Our target is a G domain-containing protein from Bdelloidea.

Its sequence is: MGGGEYFLQTLVIMRVLLWLGHSHDVAYEYVQDPALVQQLQQVQQQNAYLLHEYEKFRQDIAAREIHSFNNLQRHDQKGAEELIRLASQTVPLQLDGGRSFGFFGLTSTGKSTMINKLLGSDLAKTGAGETTRQITSYDGSGYRLYDIPGRNDDISYFSMEYVAFWKALTNRLILITTTVKEMAKVFRLLDAINLRYDIVVNKFDLVAVNERDTFKQQVQNQIRECGLRGVDHVWYINAQNPRQFPDWLMMVDSLTITFNENRSTTYVYALDA

We start from this 67-residue minibinder: MKEKRKEYIEALSEIIEKALKENLTKKEFKEILFSRLGDIGLDVVKDYRKIRKENKDYFDYYLSEDE

A model of the two together, with the target as the first chain:
Amino acid sequence: MGGGEYFLQTLVIMRVLLWLGHSHDVAYEYVQDPALVQQLQQVQQQNAYLLHEYEKFRQDIAAREIHSFNNLQRHDQKGAEELIRLASQTVPLQLDGGRSFGFFGLTSTGKSTMINKLLGSDLAKTGAGETTRQITSYDGSGYRLYDIPGRNDDISYFSMEYVAFWKALTNRLILITTTVKEMAKVFRLLDAINLRYDIVVNKFDLVAVNERDTFKQQVQNQIRECGLRGVDHVWYINAQNPRQFPDWLMMVDSLTITFNENRSTTYVYALDA
Amino acid sequence: MKEKRKEYIEALSEIIEKALKENLTKKEFKEILFSRLGDIGLDVVKDYRKIRKENKDYFDYYLSEDE
Repeated sequence: MGGGEYFLQTLVIMRVLLWLGHSHDVAYEYVQDPALVQQLQQVQQQNAYLLHEYEKFRQDIAAREIHSFNNLQRHDQKGAEELIRLASQTVPLQLDGGRSFGFFGLTSTGKSTMINKLLGSDLAKTGAGETTRQITSYDGSGYRLYDIPGRNDDISYFSMEYVAFWKALTNRLILITTTVKEMAKVFRLLDAINLRYDIVVNKFDLVAVNERDTFKQQVQNQIRECGLRGVDHVWYINAQNPRQFPDWLMMVDSLTITFNENRSTTYVYALDA
Repeated sequence: MKEKRKEYIEALSEIIEKALKENLTKKEFKEILFSRLGDIGLDVVKDYRKIRKENKDYFDYYLSEDE
């Protein structure tokens, strides 16, 4: 390692090289599922008309040493708008025609516990990668759950592959335990590309009974303060003991509402309304 | 797993039968529903959605706010 300039130059070069390999490395870094790896590789082909603009943008950002979206927005609002435009034009990944539920949250939010309870098994523990963090999928009957790891860099949320993946999901569940701001990076992405999502407040049992109404009001205030535009539901649950709060059942009901059930069938009991 | 799924399906049938025959209050319906299915997973989602859709008026009424 040379002096300070060589260190910074090396860091920029490493980031450009990681970005160039990101579309290939994203496939291996994000997923264990071979079918999803193939679909992520197709994202570049489906969005070939955007690749040049994405590459030019990434090179410009790297040359200017901009590493966060907030920094980009403060110092280059037109650049931030261009990133959002590129993300908005990205064609979604073509996941299976079934239901695809994405779960995003920090490790401490109980994401794996929630996934296991929804699956009715302990598959989330058996699907863990050996040494790297990656998107992990779990198959159910007519649906698939995706455990989505966090990113350290705000701008990396706006990669073509990541955007295409988020757009392909049927439902997006963002887990928090304390504040809305702990997931600000993903909310910024989802709002910027006009996606809908639910907020899941897990470990709600840790909030004292007499403080729960105040806690709910604080969450609503933070949603308004952060200007979140895509929130469909806020669920207050305990994934470790789902029966403790009624929102678990309401959430499961909501997650299943997207079935095409255009029927006017009267029920099997003899007492029709 | 399979046993748990059967338990959920039986509970759904029972609460619908009770709602039809016993004029449950919203509180009673919710208590029975949440005590039996409050930890429902996605493994029975087809059965749950079918029953809920076929009894939409009862579920919409009983799961609405108490006002």

All the structures and effects on binding we discuss are computer predictions, with no measurement behind them.

We begin with the binder mutations Met1Asn/Leu42Trp. Met1 has no stable target contact, while Leu42, in helix 3, nestles against the target's Phe101, Leu118 and Tyr143 and shares a backbone hydrogen bond with Leu118. This variant comes out behind in the prediction, so the starting design remains the parent sequence, our best so far. The variant cannot be placed reliably on the target. Tryptophan may be too bulky for that hydrophobic patch, though we cannot separate the two mutations.

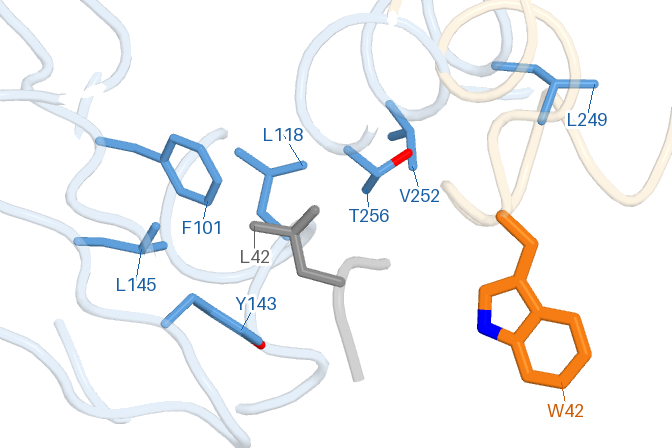
Leu42Trp is overlaid on the parent's pose, with the old side chain gray, the new one orange, and target residues including Phe101, Leu118 and Tyr143 blue. These views use one predicted model apiece and draw its polar contacts as dashes; a bond that most other predictions lack is treated as absent in the text.

Lys46Glu/Lys53Tyr replaces two helix 3 lysines, neither in lasting contact with the target. The prediction puts the pair ahead, and both join the parent sequence. Glu46 just grazes the target's Ser141, Tyr53 finds no consistent partner, and the binder's Val45 now rests against target Tyr143. That packing or the reduced positive charge might help, but neither mutation can take the credit alone.

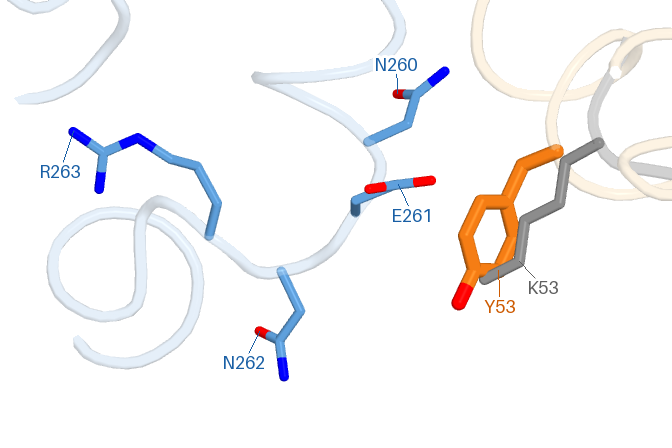
Lys53Tyr is shown with target residues Asn260, Glu261, Asn262 and Arg263.

Now consider Gly41Leu, in the loop before helix 3, where glycine lightly brushes the target's Lys117, Leu118 and Val252. It comes out far behind in the prediction and is set aside. No dependable bound arrangement emerges, so we have no new contacts to explain the result.

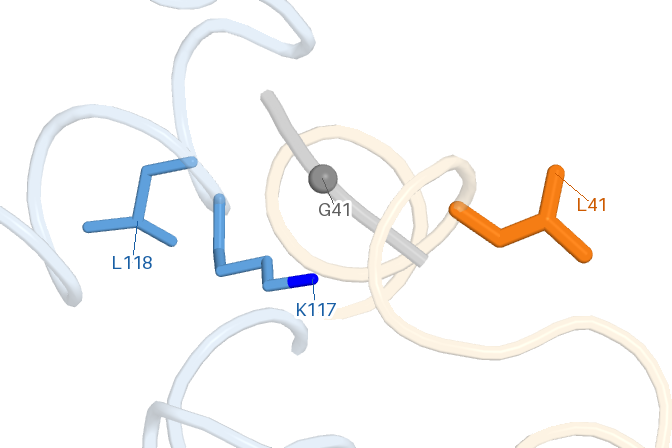
Gly41Leu is overlaid on the parent's pose beside target Lys117 and Leu118.

In helix 4, Tyr58Leu changes a residue with no regular partner on the target. This variant comes out ahead in the prediction and becomes the parent sequence. Leucine has no such partner either, so contacts at this position do not explain the gain.

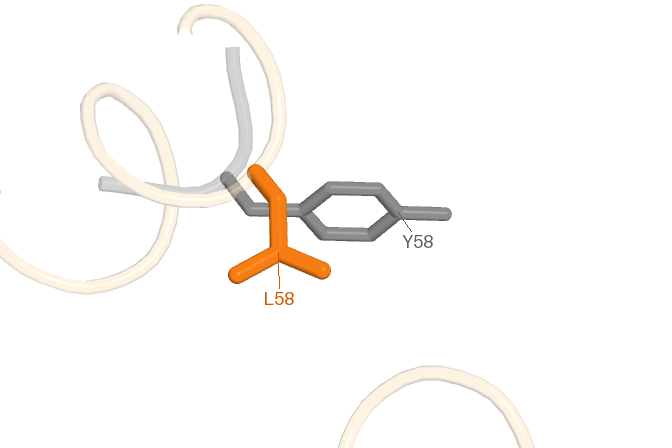
Tyr58Leu is shown with no target residue near enough to draw.

Gly38Glu adds an acidic side chain to the loop after helix 2, where glycine skims the target's Pro242, Arg243, Trp248 and Leu249. In the prediction it falls far behind, and we keep glycine. The binder's placement becomes uncertain. Perhaps there is little room here, or the loop needs a backbone shape that glycine adopts most easily.

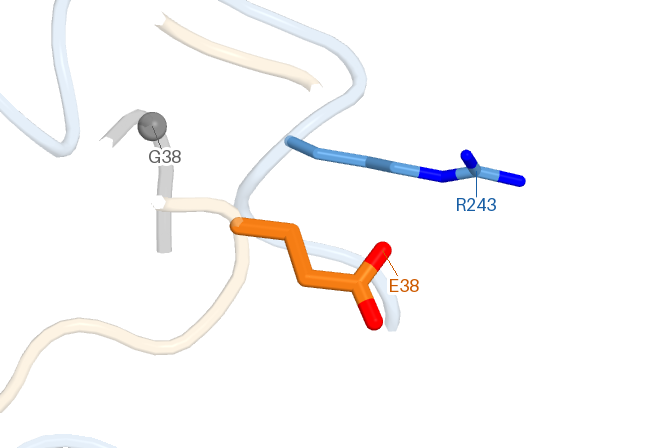
Gly38Glu appears beside target Arg243.

Tyr53Arg takes us back to helix 3, where the tyrosine, in the current parent sequence, leans on the target's Tyr267. The two designs come out about level in the prediction, and tyrosine stays. Arginine makes only glancing contact with target Glu261, and the binder's Ile40 loses its packing against target Val252. Neither side chain seems to offer a clear advantage.

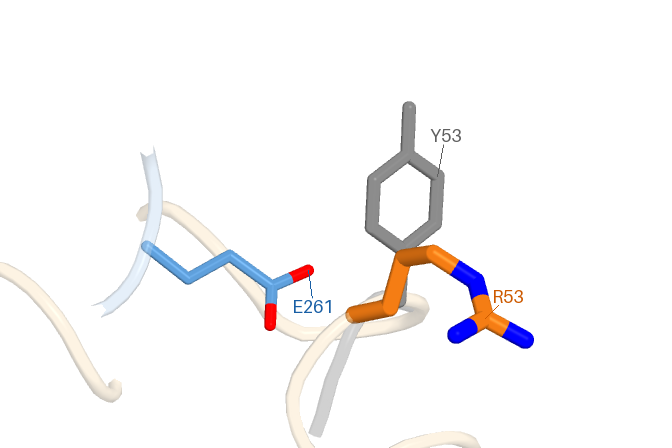
Tyr53Arg is shown near target Glu261, with the parent overlaid on the new pose.

What about Asp39Phe? This loop aspartate lies against the target's Pro242 and Arg243 and forms a salt bridge with the arginine. The variant lands far behind the parent sequence in the prediction. It has no well-defined position on the target, plausibly because a bulky, uncharged ring cannot replace the charge pairing.

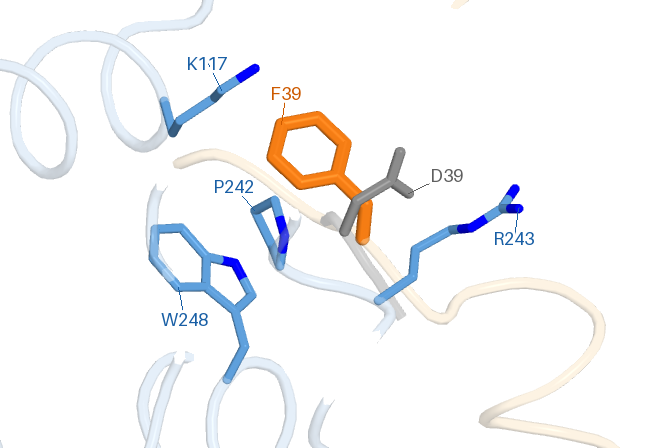
Asp39Phe is shown among target Lys117, Pro242, Arg243 and Trp248.

Tyr48Arg replaces a helix 3 tyrosine that hydrogen-bonds to the target's Asp253 and sits against both Asp253 and Thr256. The prediction leaves it far behind, so tyrosine remains. We get no trustworthy structure of the complex. Arginine could in principle pair with aspartate, which suggests that the ring's shape and hydroxyl matter more here than an opposite charge.

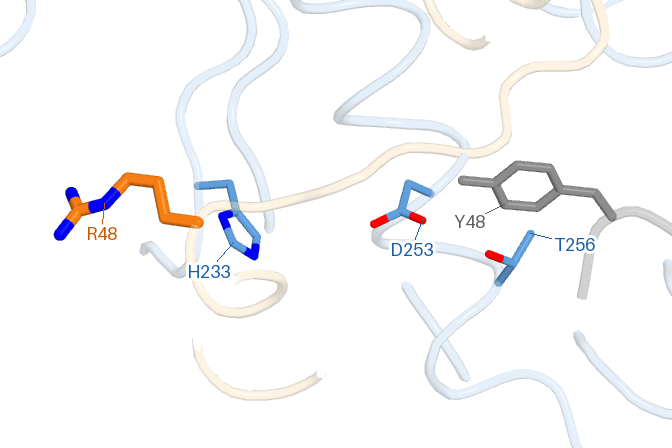
Tyr48Arg is overlaid on the parent's pose with target His233, Asp253 and Thr256.

In helix 2, Leu37Trp enlarges a residue that only just reaches the target's Leu249. It comes out roughly even in the prediction, and the parent sequence stands. The binder shifts on the target, yet tryptophan still merely brushes Leu249, so the larger ring apparently adds little useful packing.

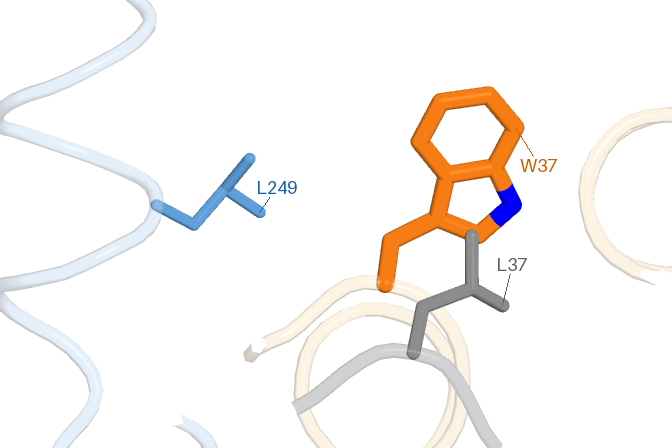
Leu37Trp appears next to target Leu249.

Asp39Tyr again replaces the aspartate that contacts the target's Pro242 and pairs with its Arg243. This variant comes out far behind in the prediction and is dropped. As with phenylalanine, no reliable placement emerges. Both results point to a need for a small acidic residue, although they cannot distinguish lost charge from added bulk.

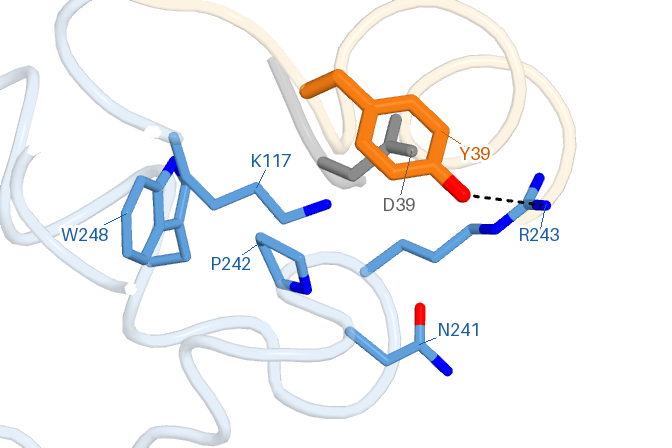
Asp39Tyr is shown with target Lys117, Asn241, Pro242, Arg243 and Trp248.

Take Leu33Val/Lys56Arg. Leu33, in helix 2, presses against the target's Leu249, while Lys56, in helix 4, has no persistent contact. The pair comes out behind in the prediction, and neither is kept. Val33 scarcely reaches Leu249, and Arg56 gains no partner. The shorter valine probably loosens the hydrophobic contact, though arginine may contribute to the loss.

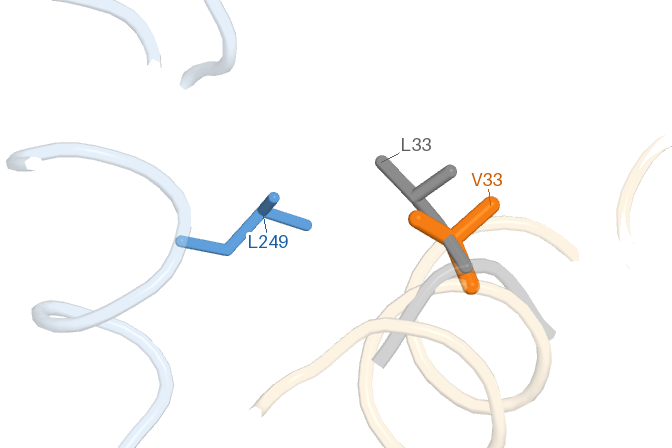
Leu33Val is shown beside target Leu249.

Lys56Phe changes that same unengaged lysine by itself. The prediction places it far behind, so we retain lysine. Phenylalanine settles against the target's Ala273, and the binder shifts. A new hydrophobic contact may be drawing it into a less favorable arrangement.

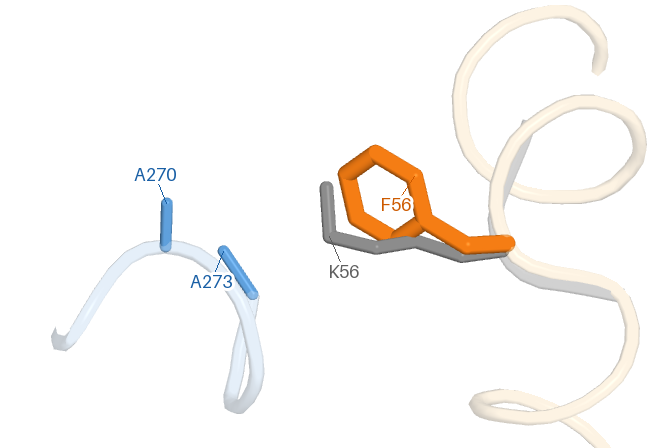
Lys56Phe is shown near target Ala270 and Ala273, with the parent overlaid on the new pose.

With Asp43Trp we return to helix 3. The aspartate lies against the target's Leu119 and makes backbone hydrogen bonds with its Leu118 and Tyr143. This variant trails far behind in the prediction, leaving the parent sequence unchanged. Its bound position is unresolved, and the large ring may prevent the close approach those hydrogen bonds need.

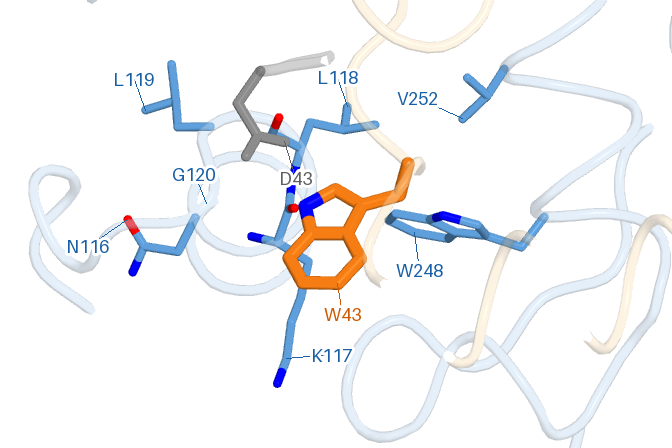
Asp43Trp is overlaid on the parent's pose among target residues including Lys117, Leu118, Leu119 and Trp248.

Gly38Trp/Asp57Met changes the loop glycine that grazes the target's Pro242, Arg243, Trp248 and Leu249, along with a helix 4 aspartate lacking any stable contact. Together they come out far behind in the prediction, and we keep neither. The binder finds no convincing placement. Given Gly38Glu, we can suspect the loss of glycine, but Asp57Met may share the blame.

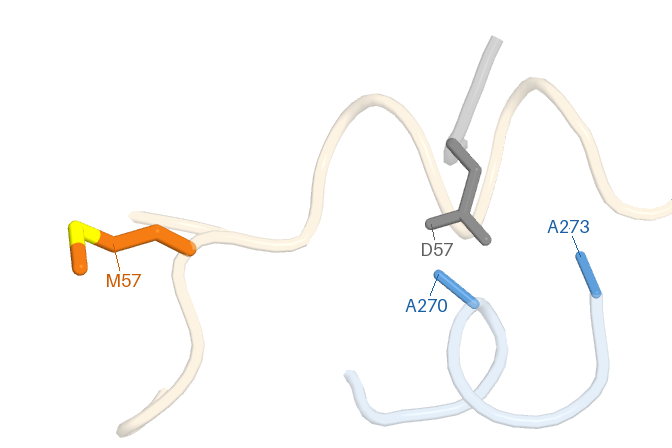
Asp57Met is overlaid on the parent's pose near target Ala270 and Ala273.

Now we revisit Gly41Leu, with the glycine still in faint contact with the target's Lys117, Leu118 and Val252. It comes out ahead in the prediction and enters the parent sequence. Leucine rests against target Gly120, while the binder's Asp43 gains packing and a hydrogen bond with target Tyr143, which may steady this segment. Yet the same mutation fell far behind earlier, and the two parents differ only by Tyr58Leu. The contacts do not explain the reversal, which could reflect sequence context or variability in the prediction.

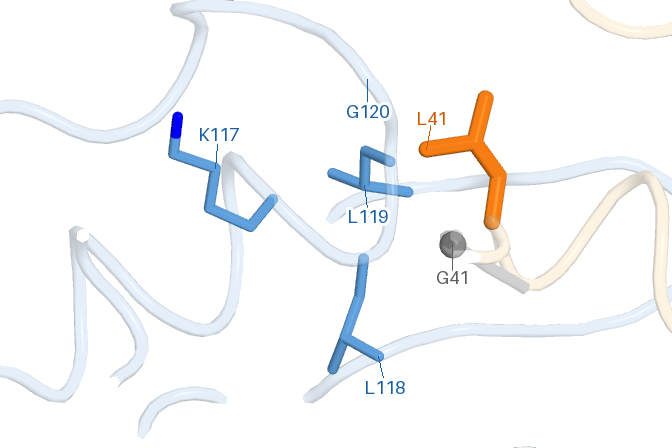
Gly41Leu is shown with target Lys117, Leu118, Leu119 and Gly120.

The best design of the series therefore carries Gly41Leu/Lys46Glu/Lys53Tyr/Tyr58Leu. It comes out far ahead of the start in the prediction, with a confidently modelled interface.

Here is its sequence: MKEKRKEYIEALSEIIEKALKENLTKKEFKEILFSRLGDILLDVVEDYRKIRYENKDLFDYYLSEDE

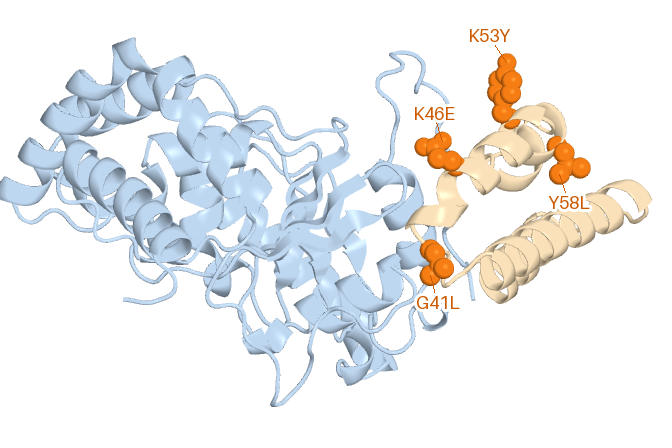
The final complex shows the target in pale blue and the binder in pale orange, with side chains that differ from the start as orange spheres.

So what does this target want from a binder? The predictions favor hydrophobic side chains of fitting size at two patches. The binder's Leu42 sits among target Phe101, Leu118, Tyr143, Leu145 and Leu255, while its Leu33, Phe34 and Ile40 gather around target Leu249.

Around these patches, they favor matched polar partners: binder Asp39 for target Arg243, Asp43 for target Tyr143, and Tyr48, which in the final model hydrogen-bonds to target Tyr269. That model also has salt bridges from binder Glu46 to target Arg99 and from binder Arg49 and Arg52 to target Asp253, though no variant tests these individually. Leucine is favored at binder position 58, away from direct contact, and at 41 only with Leu58 present.

In the binder, the predictions favor keeping glycine at 38 and avoiding aromatic rings at 39, 43 and 56 and arginine at 48. On the weaker evidence of paired mutations, they also favor leucine over a larger side chain at 42 or a shorter one at 33.